Interviewer: Our target is a SnoaL-like domain protein from Meiothermus: MPTHTELFQKYLHHYAQKDLEAIAAMLAEEVHLRDWNISVRGKAEALRETARNFAEADSLEIRVLELYESANAVAAEVHIIVNDTIELYGVDVVAFDAQGQITAIRSYKGRGD

The starting binder is a nanobody, numbered sequentially: QVQLVESGGGSVQAGGSLRLSCAASGNTSKIHAMGWFRQGPGKEREGVASITSRTGRTYYTDSVKGRFTISQDNAKNTIYLQMNSLKPEDTAMYFCAGMRSMFGDNLDPDDYDYWGRGTQVTVSS

Backbone model:
Amino acid sequence: MPTHTELFQKYLHHYAQKDLEAIAAMLAEEVHLRDWNISVRGKAEALRETARNFAEADSLEIRVLELYESANAVAAEVHIIVNDTIELYGVDVVAFDAQGQITAIRSYKGRGD
Amino acid sequence: QVQLVESGGGSVQAGGSLRLSCAASGNTSKIHAMGWFRQGPGKEREGVASITSRTGRTYYTDSVKGRFTISQDNAKNTIYLQMNSLKPEDTAMYFCAGMRSMFGDNLDPDDYDYWGRGTQVTVSS
């Protein structure tokens, strides 16, 4: 049984590869996806927003700086680079159900350092 | 460098319409999104509408939904704001702005990097 940390890192890997089908396999049907621009519920809506993010980027690199695991979720400090120049320092939180499917993805952006 | 030039402002009676244009020039390939912001008398600048250049995704503040439409012509590096059913509370200086980062909040003026000088819109009762 993979740990929540292993599942979180798998999710980030698929995201960096823009692998929408692999991400879809990880999402619960009632997943909540929120960031500072959007808050959507449901797998179809979450995948639509993920695909929009992929379309905005030529390349994605995601670095985990620190990672924190709880019973039902993983939070990580992340450094994301898009198109080799646009950077984000932020926190991603991913919650899981008892079957290991993702029930929430919550992203928070930082000040830029 | 990027320069933004607004046009189309003016005076109109309540219920009327105006169409704003904003032409971008210079190194526009770095612009992720363009948007319209407004500042009324004694108020802080607020987001009105924005559109992402690559995918055309739009964002609107609640008070303009159903009345205002943002659009773009990427061949001309120009965005437009069609303002219908104008109300006196829409009276403001309207600014065009450009944002480089896809990680910005699309309606937050603090996340925008390039700004035009503004065009006045006045709606009389």

How does it sit?

Designer: Every structure and outcome here is computed, with no measurement behind it. The binder's CDR2 lies along target E49 to D58, with binder H32, T52 and T55 hydrogen-bonding to target E56. In CDR3, F103 nestles among target W36, I80, V82, I86 and L88, while the nearby backbone bonds to target W36 and N37.

Interviewer: Starting with that phenylalanine, does binding get worse or better with F103→Y?

Designer: Neither, by prediction, so the parent sequence, our best so far, stays. Tyrosine keeps the backbone bond to target W36 and trades I86 and E87 for L60, suggesting either ring fits.

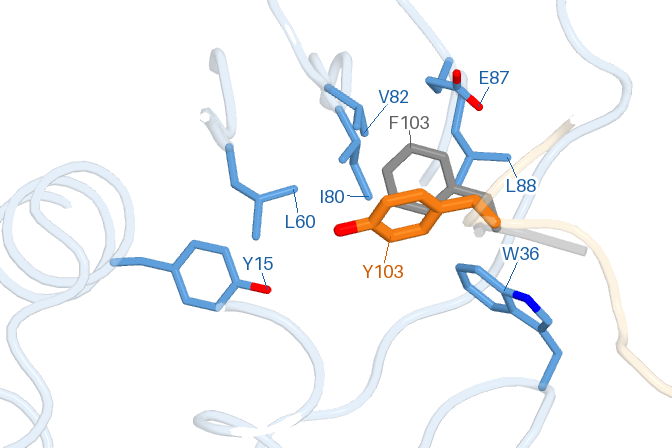
F103→Y, old side chain gray and new orange, with target residues including W36, L60 and L88 in blue. These views use one predicted model apiece and draw its polar contacts as dashes; a bond that most other predictions lack is treated as absent in the text.

Interviewer: Binder D105 only grazes target W36, N37 and K109. Does D105→L impair binding?

Designer: Yes, predicted binding is severely impaired, with no reliable placement. Those light contacts don't explain it; perhaps the loop needs a small polar residue.

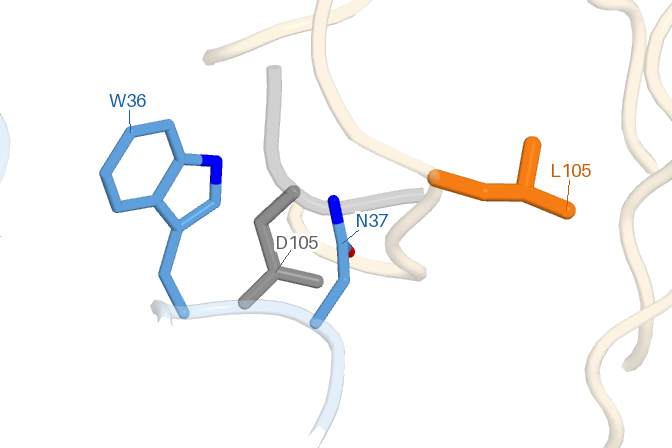
D105→L overlaid on the parent's pose, beside target W36 and N37.

Interviewer: Binder N106 hydrogen-bonds to target N37 through backbone and side chain. Should N106→S bind worse than the parent sequence?

Designer: No, it is expected to bind better, and is carried forward. Serine keeps those bonds, and new links include binder R57 to target E56 and binder F103 to target K109. A smaller residue may let the loops settle differently.

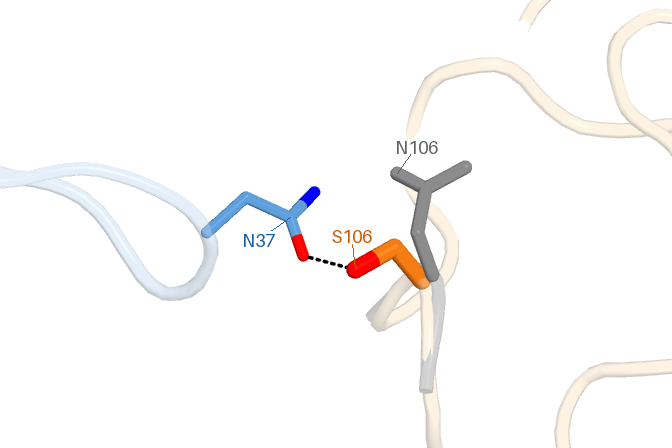
N106→S beside target N37.

Interviewer: Binder R57 now pairs with target E49 and E56, S101 brushes target I86, and D105 skims target W36. Does R57→I/S101→Y/D105→Y improve recognition?

Designer: No, modelled recognition worsens sharply, and the pose is uncertain. Lost salt bridges or added bulk could be responsible.

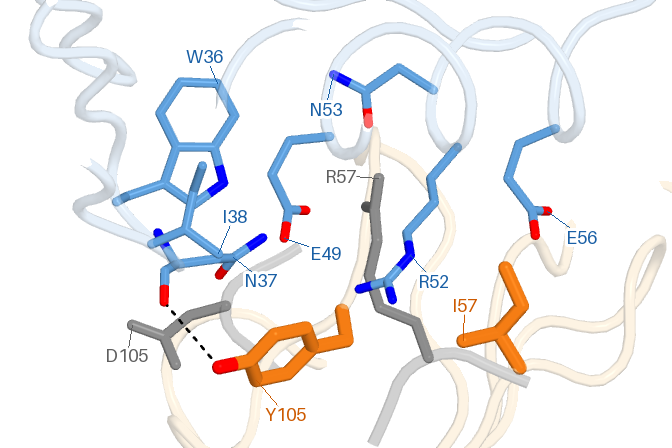
R57→I/D105→Y with target W36, N37, E49 and E56.

Interviewer: Binder F103 occupies the hydrophobic patch, D105 grazes target N37, and S106 bonds to it. Is binding impaired by F103→Y/D105→F/S106→N?

Designer: Yes, heavily in the prediction, leaving no trustworthy complex. Tyrosine was tolerated alone, so suspicion falls on the bulk at 105 and the return to asparagine.

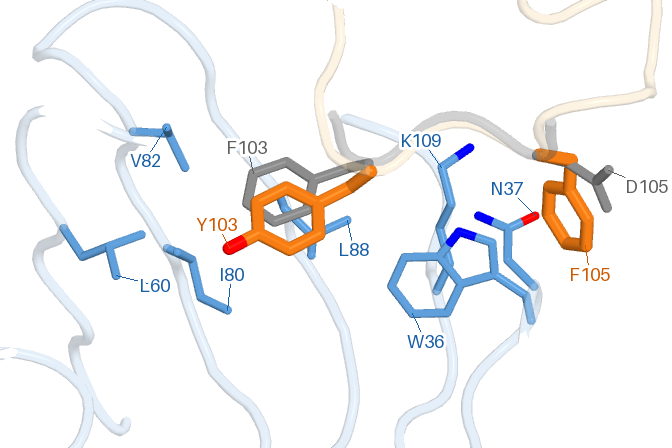
F103→Y/D105→F with target W36, N37 and L88.

Interviewer: Binder Y59 rests against target N37, and F103 against target V82 and L88. Is Y59→H/F103→R better or worse?

Designer: Much worse, as computed, with no dependable pose. Putting a charge among hydrophobic residues is probably costly, though histidine may contribute.

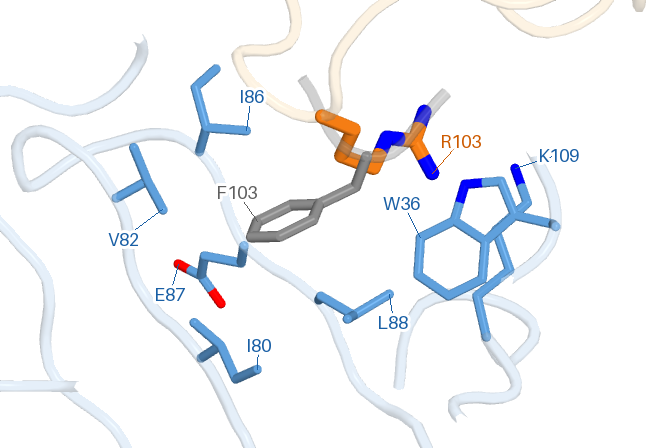
F103→R overlaid on the parent's pose, among target W36, V82 and L88.

Interviewer: Binder D111 forms a salt bridge with target K109. Does D111→E impair binding?

Designer: Yes, predicted binding is impaired. The bridge survives, but binder G104 loses its backbone bond to target W36. The longer side chain may nudge the loop in this background.

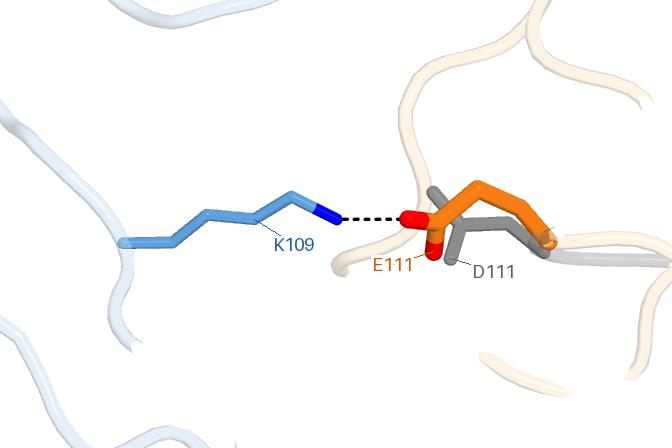
D111→E beside target K109.

Interviewer: The backbone of binder G104 bonds to target W36 and N37. Should G104→Q bind worse than the parent sequence?

Designer: Yes, it is expected to bind far worse, and cannot be placed reliably. The turn may need glycine's small size or unusual backbone angles.

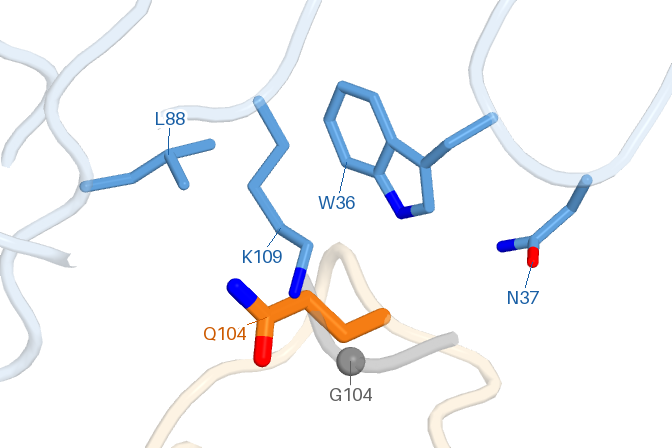
G104→Q with target W36, N37, L88 and K109.

Interviewer: Does Y59→I, replacing the ring against target N37, improve recognition?

Designer: No, computed recognition worsens greatly, without a credible pose. A branched side chain probably cannot replace a flat ring against that amide.

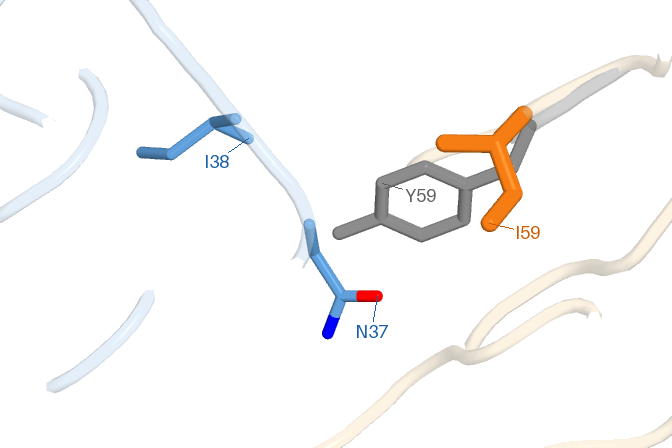
Y59→I overlaid on the parent's pose, near target N37 and I38.

Interviewer: Binder T55 bonds to target E56, while S101 and D105 lightly touch target I86 and W36, respectively. Is binding impaired by T55→V/S101→N/D105→N?

Designer: Not at all; predicted binding is enhanced, and this candidate becomes the parent sequence. V55 lies against target R52, A55 and E56, N105 bonds to target W36's backbone, and N101 still only brushes target I86. The gains apparently outweigh losses such as binder R57's bridge to target E56, but no substitution earns individual credit.

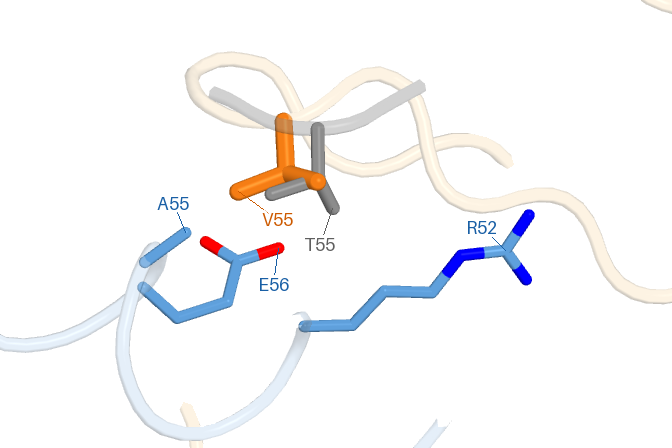
T55→V with target R52, A55 and E56.

Interviewer: Binder S106 bonds to target N37, and D111 pairs with target K109. Does binding get worse or better with S106→M/D111→E?

Designer: Better, by prediction, and both are kept. M106 retains the backbone bond and leans on target N37, E111 keeps the bridge, and binder N101 settles against target I86. Since D111→E alone hurt earlier, methionine or the changed background may compensate.

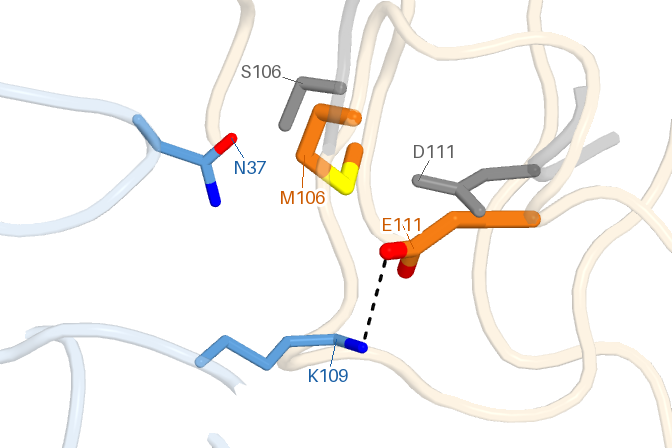
S106→M/D111→E with target N37 and K109.

Interviewer: Binder R54 lies against target E56 and pairs with target D58. Does R54→V impair binding?

Designer: Yes, modelled binding is badly impaired. Valine scarcely reaches target A55 and E56, and the missing salt bridge is the likely cost.

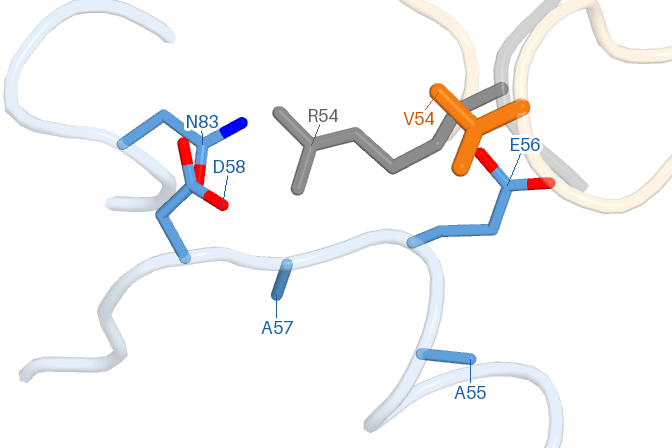
R54→V with target A55, E56 and D58.

Interviewer: Binder R54 engages target D58, while Y59 and G104 meet target N37. Should R54→F/Y59→L/G104→S bind worse than the parent sequence?

Designer: Yes, far worse is the prediction, with no convincing placement. Each position has already suffered from a lone substitution, so any could contribute.

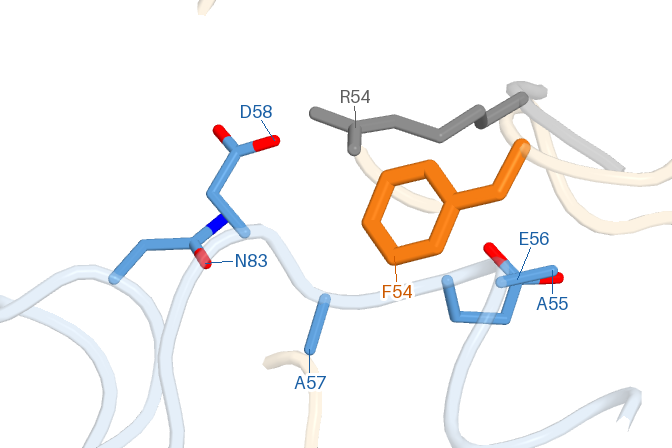
R54→F overlaid on the parent's pose, near target E56 and D58.

Interviewer: Alongside R54's bridge, binder G56 grazes target E56 and N101 contacts target I86. Does R54→H/G56→P/N101→D improve recognition?

Designer: No, predicted recognition falls steeply. P56 gains a backbone bond to target R52, but H54 loses the bridge, D101 loosens from target I86, and binder T52 releases target E56. Those losses probably dominate.

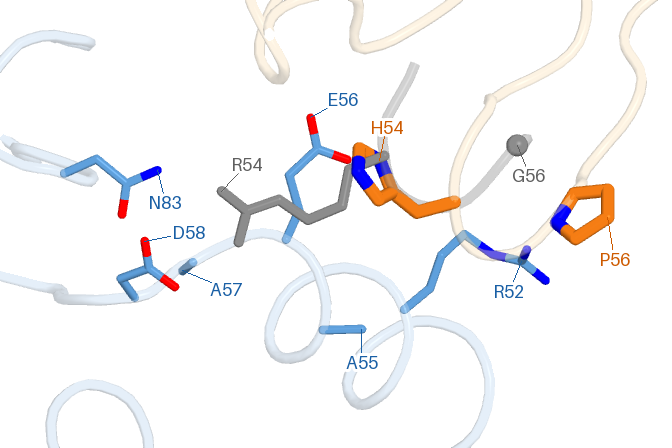
R54→H/G56→P with target R52, E56 and D58.

Interviewer: Binder H32 skims target I86, T52 bonds to target E56, and R57 pairs with target E49. Is binding impaired by H32→P/T52→K/R57→Q?

Designer: Yes, impaired, as modelled. P32 makes no lasting contact, K52 touches target E56 without the hydrogen bond, and Q57 hydrogen-bonds to target E49 in place of the bridge. Weaker polar anchoring may explain it.

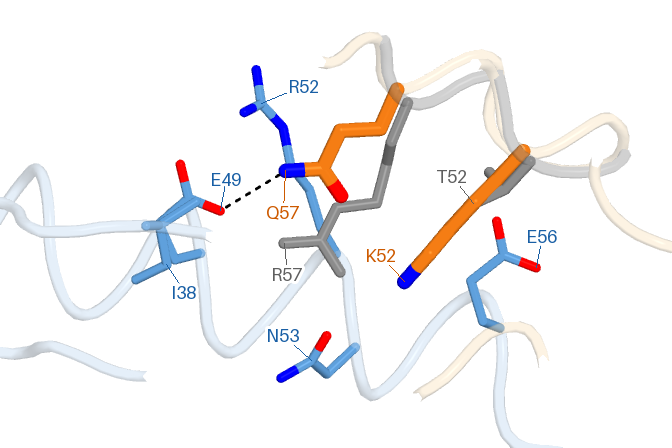
T52→K/R57→Q with target E49, R52 and E56.

Interviewer: Besides pairing with target E49, binder R57 bonds to target N53 and lies against the positive target R52. Is R57→D better or worse?

Designer: Far worse, by prediction. Aspartate gains a bridge to target R52 but sits near the negative E49, suggesting that complementing E49 matters more.

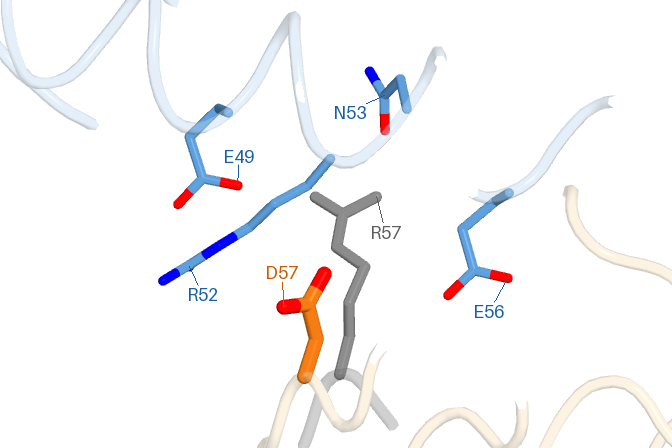
R57→D with target E49, R52 and N53.

Interviewer: Does T52→N, replacing the threonine bonded to target E56, impair binding?

Designer: Yes, computed binding is greatly impaired. Asparagine still touches target E56 but loses the hydrogen bond. Polarity alone seems insufficient without the hydroxyl's geometry.

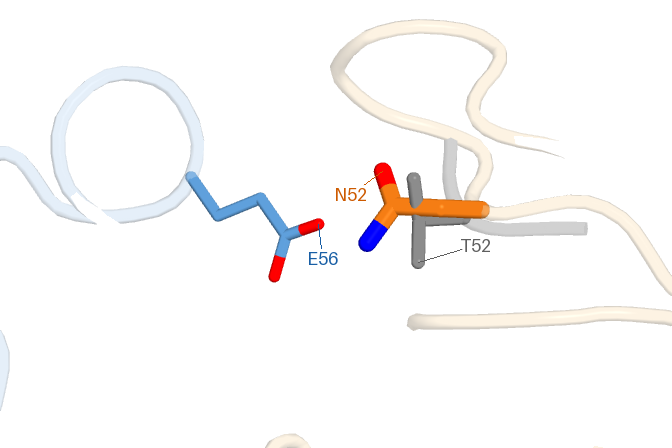
T52→N beside target E56.

Interviewer: Binder T52 and V55 contact target E56, and Y59 meets target N37. Should T52→L/V55→F/Y59→D bind worse than the parent sequence?

Designer: Yes, it is expected to bind much worse. F55 covers target R52, A55 and E56, but L52 disengages, D59 hardly reaches target N37, and binder R54 loses its bridge. The larger ring apparently cannot repay those losses.

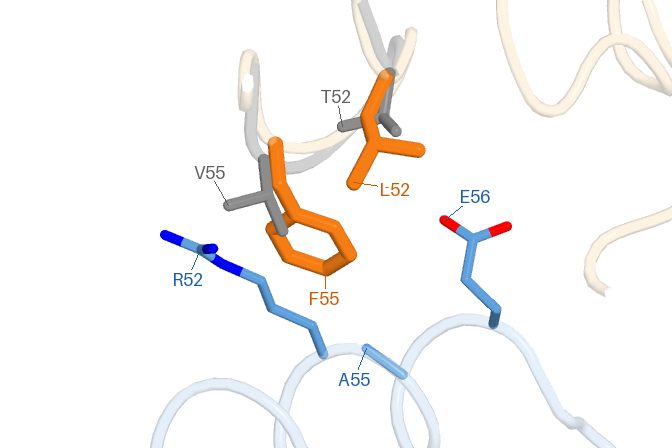
T52→L/V55→F, the old binder overlaid on the new pose, with target R52, A55 and E56.

Interviewer: Binder R57 engages target E49 and N53, and N101 rests on target I86. Does R57→K/N101→V improve recognition?

Designer: No, predicted recognition worsens. Lysine keeps the bridge but lacks the bond to target N53, while valine only grazes target I86. Either loss could matter.

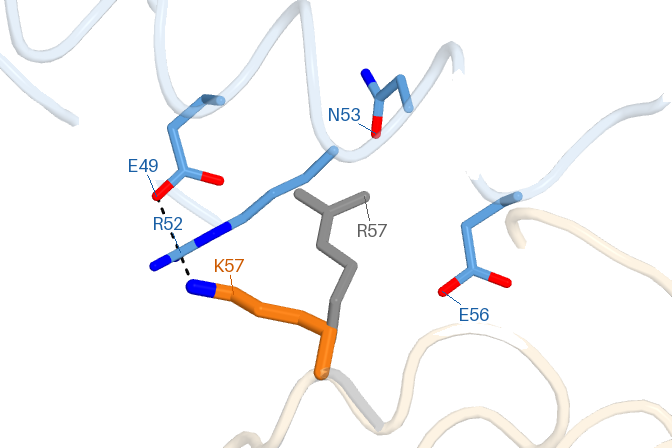
R57→K with target E49, R52 and N53.

Interviewer: Which candidate is best overall?

Designer: The one carrying T55→V/S101→N/D105→N/N106→M/D111→E, predicted to bind far better than the start, with a confidently modelled interface: QVQLVESGGGSVQAGGSLRLSCAASGNTSKIHAMGWFRQGPGKEREGVASITSRVGRTYYTDSVKGRFTISQDNAKNTIYLQMNSLKPEDTAMYFCAGMRNMFGNMLDPDEYDYWGRGTQVTVSS

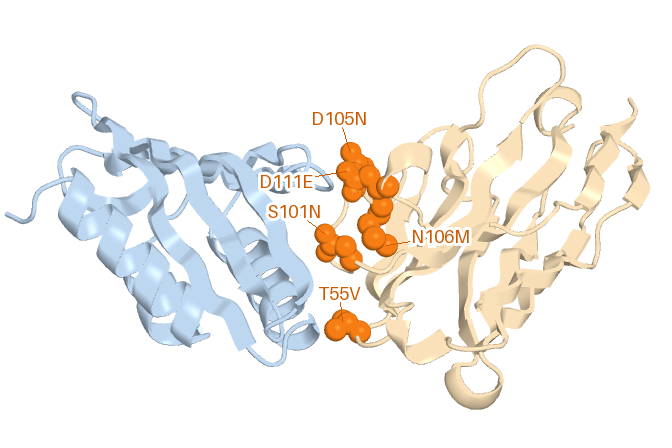
The final complex, target pale blue and binder pale orange, with side chains that differ from the start as orange spheres.

Interviewer: What does this target want from a binder?

Designer: The predictions favor a CDR2 that complements the target's acidic stretch: binder T52 offering a hydroxyl to target E56, and arginines at 54 and 57 pairing with target D58 and E49. Binder Y59 supplies a ring against target N37. In CDR3, they favor an aromatic residue at 103 against target V82 and L88, and glycine at 104 for backbone bonds to target W36 and N37. Valine at 55, asparagines at 101 and 105, methionine at 106 and an acid at 111 facing target K109 complete the interface, though their support comes from combinations.

They disfavor removing either arginine, replacing T52 or Y59, enlarging G104, and putting hydrophobic bulk at 105 or, less certainly, charge at 103.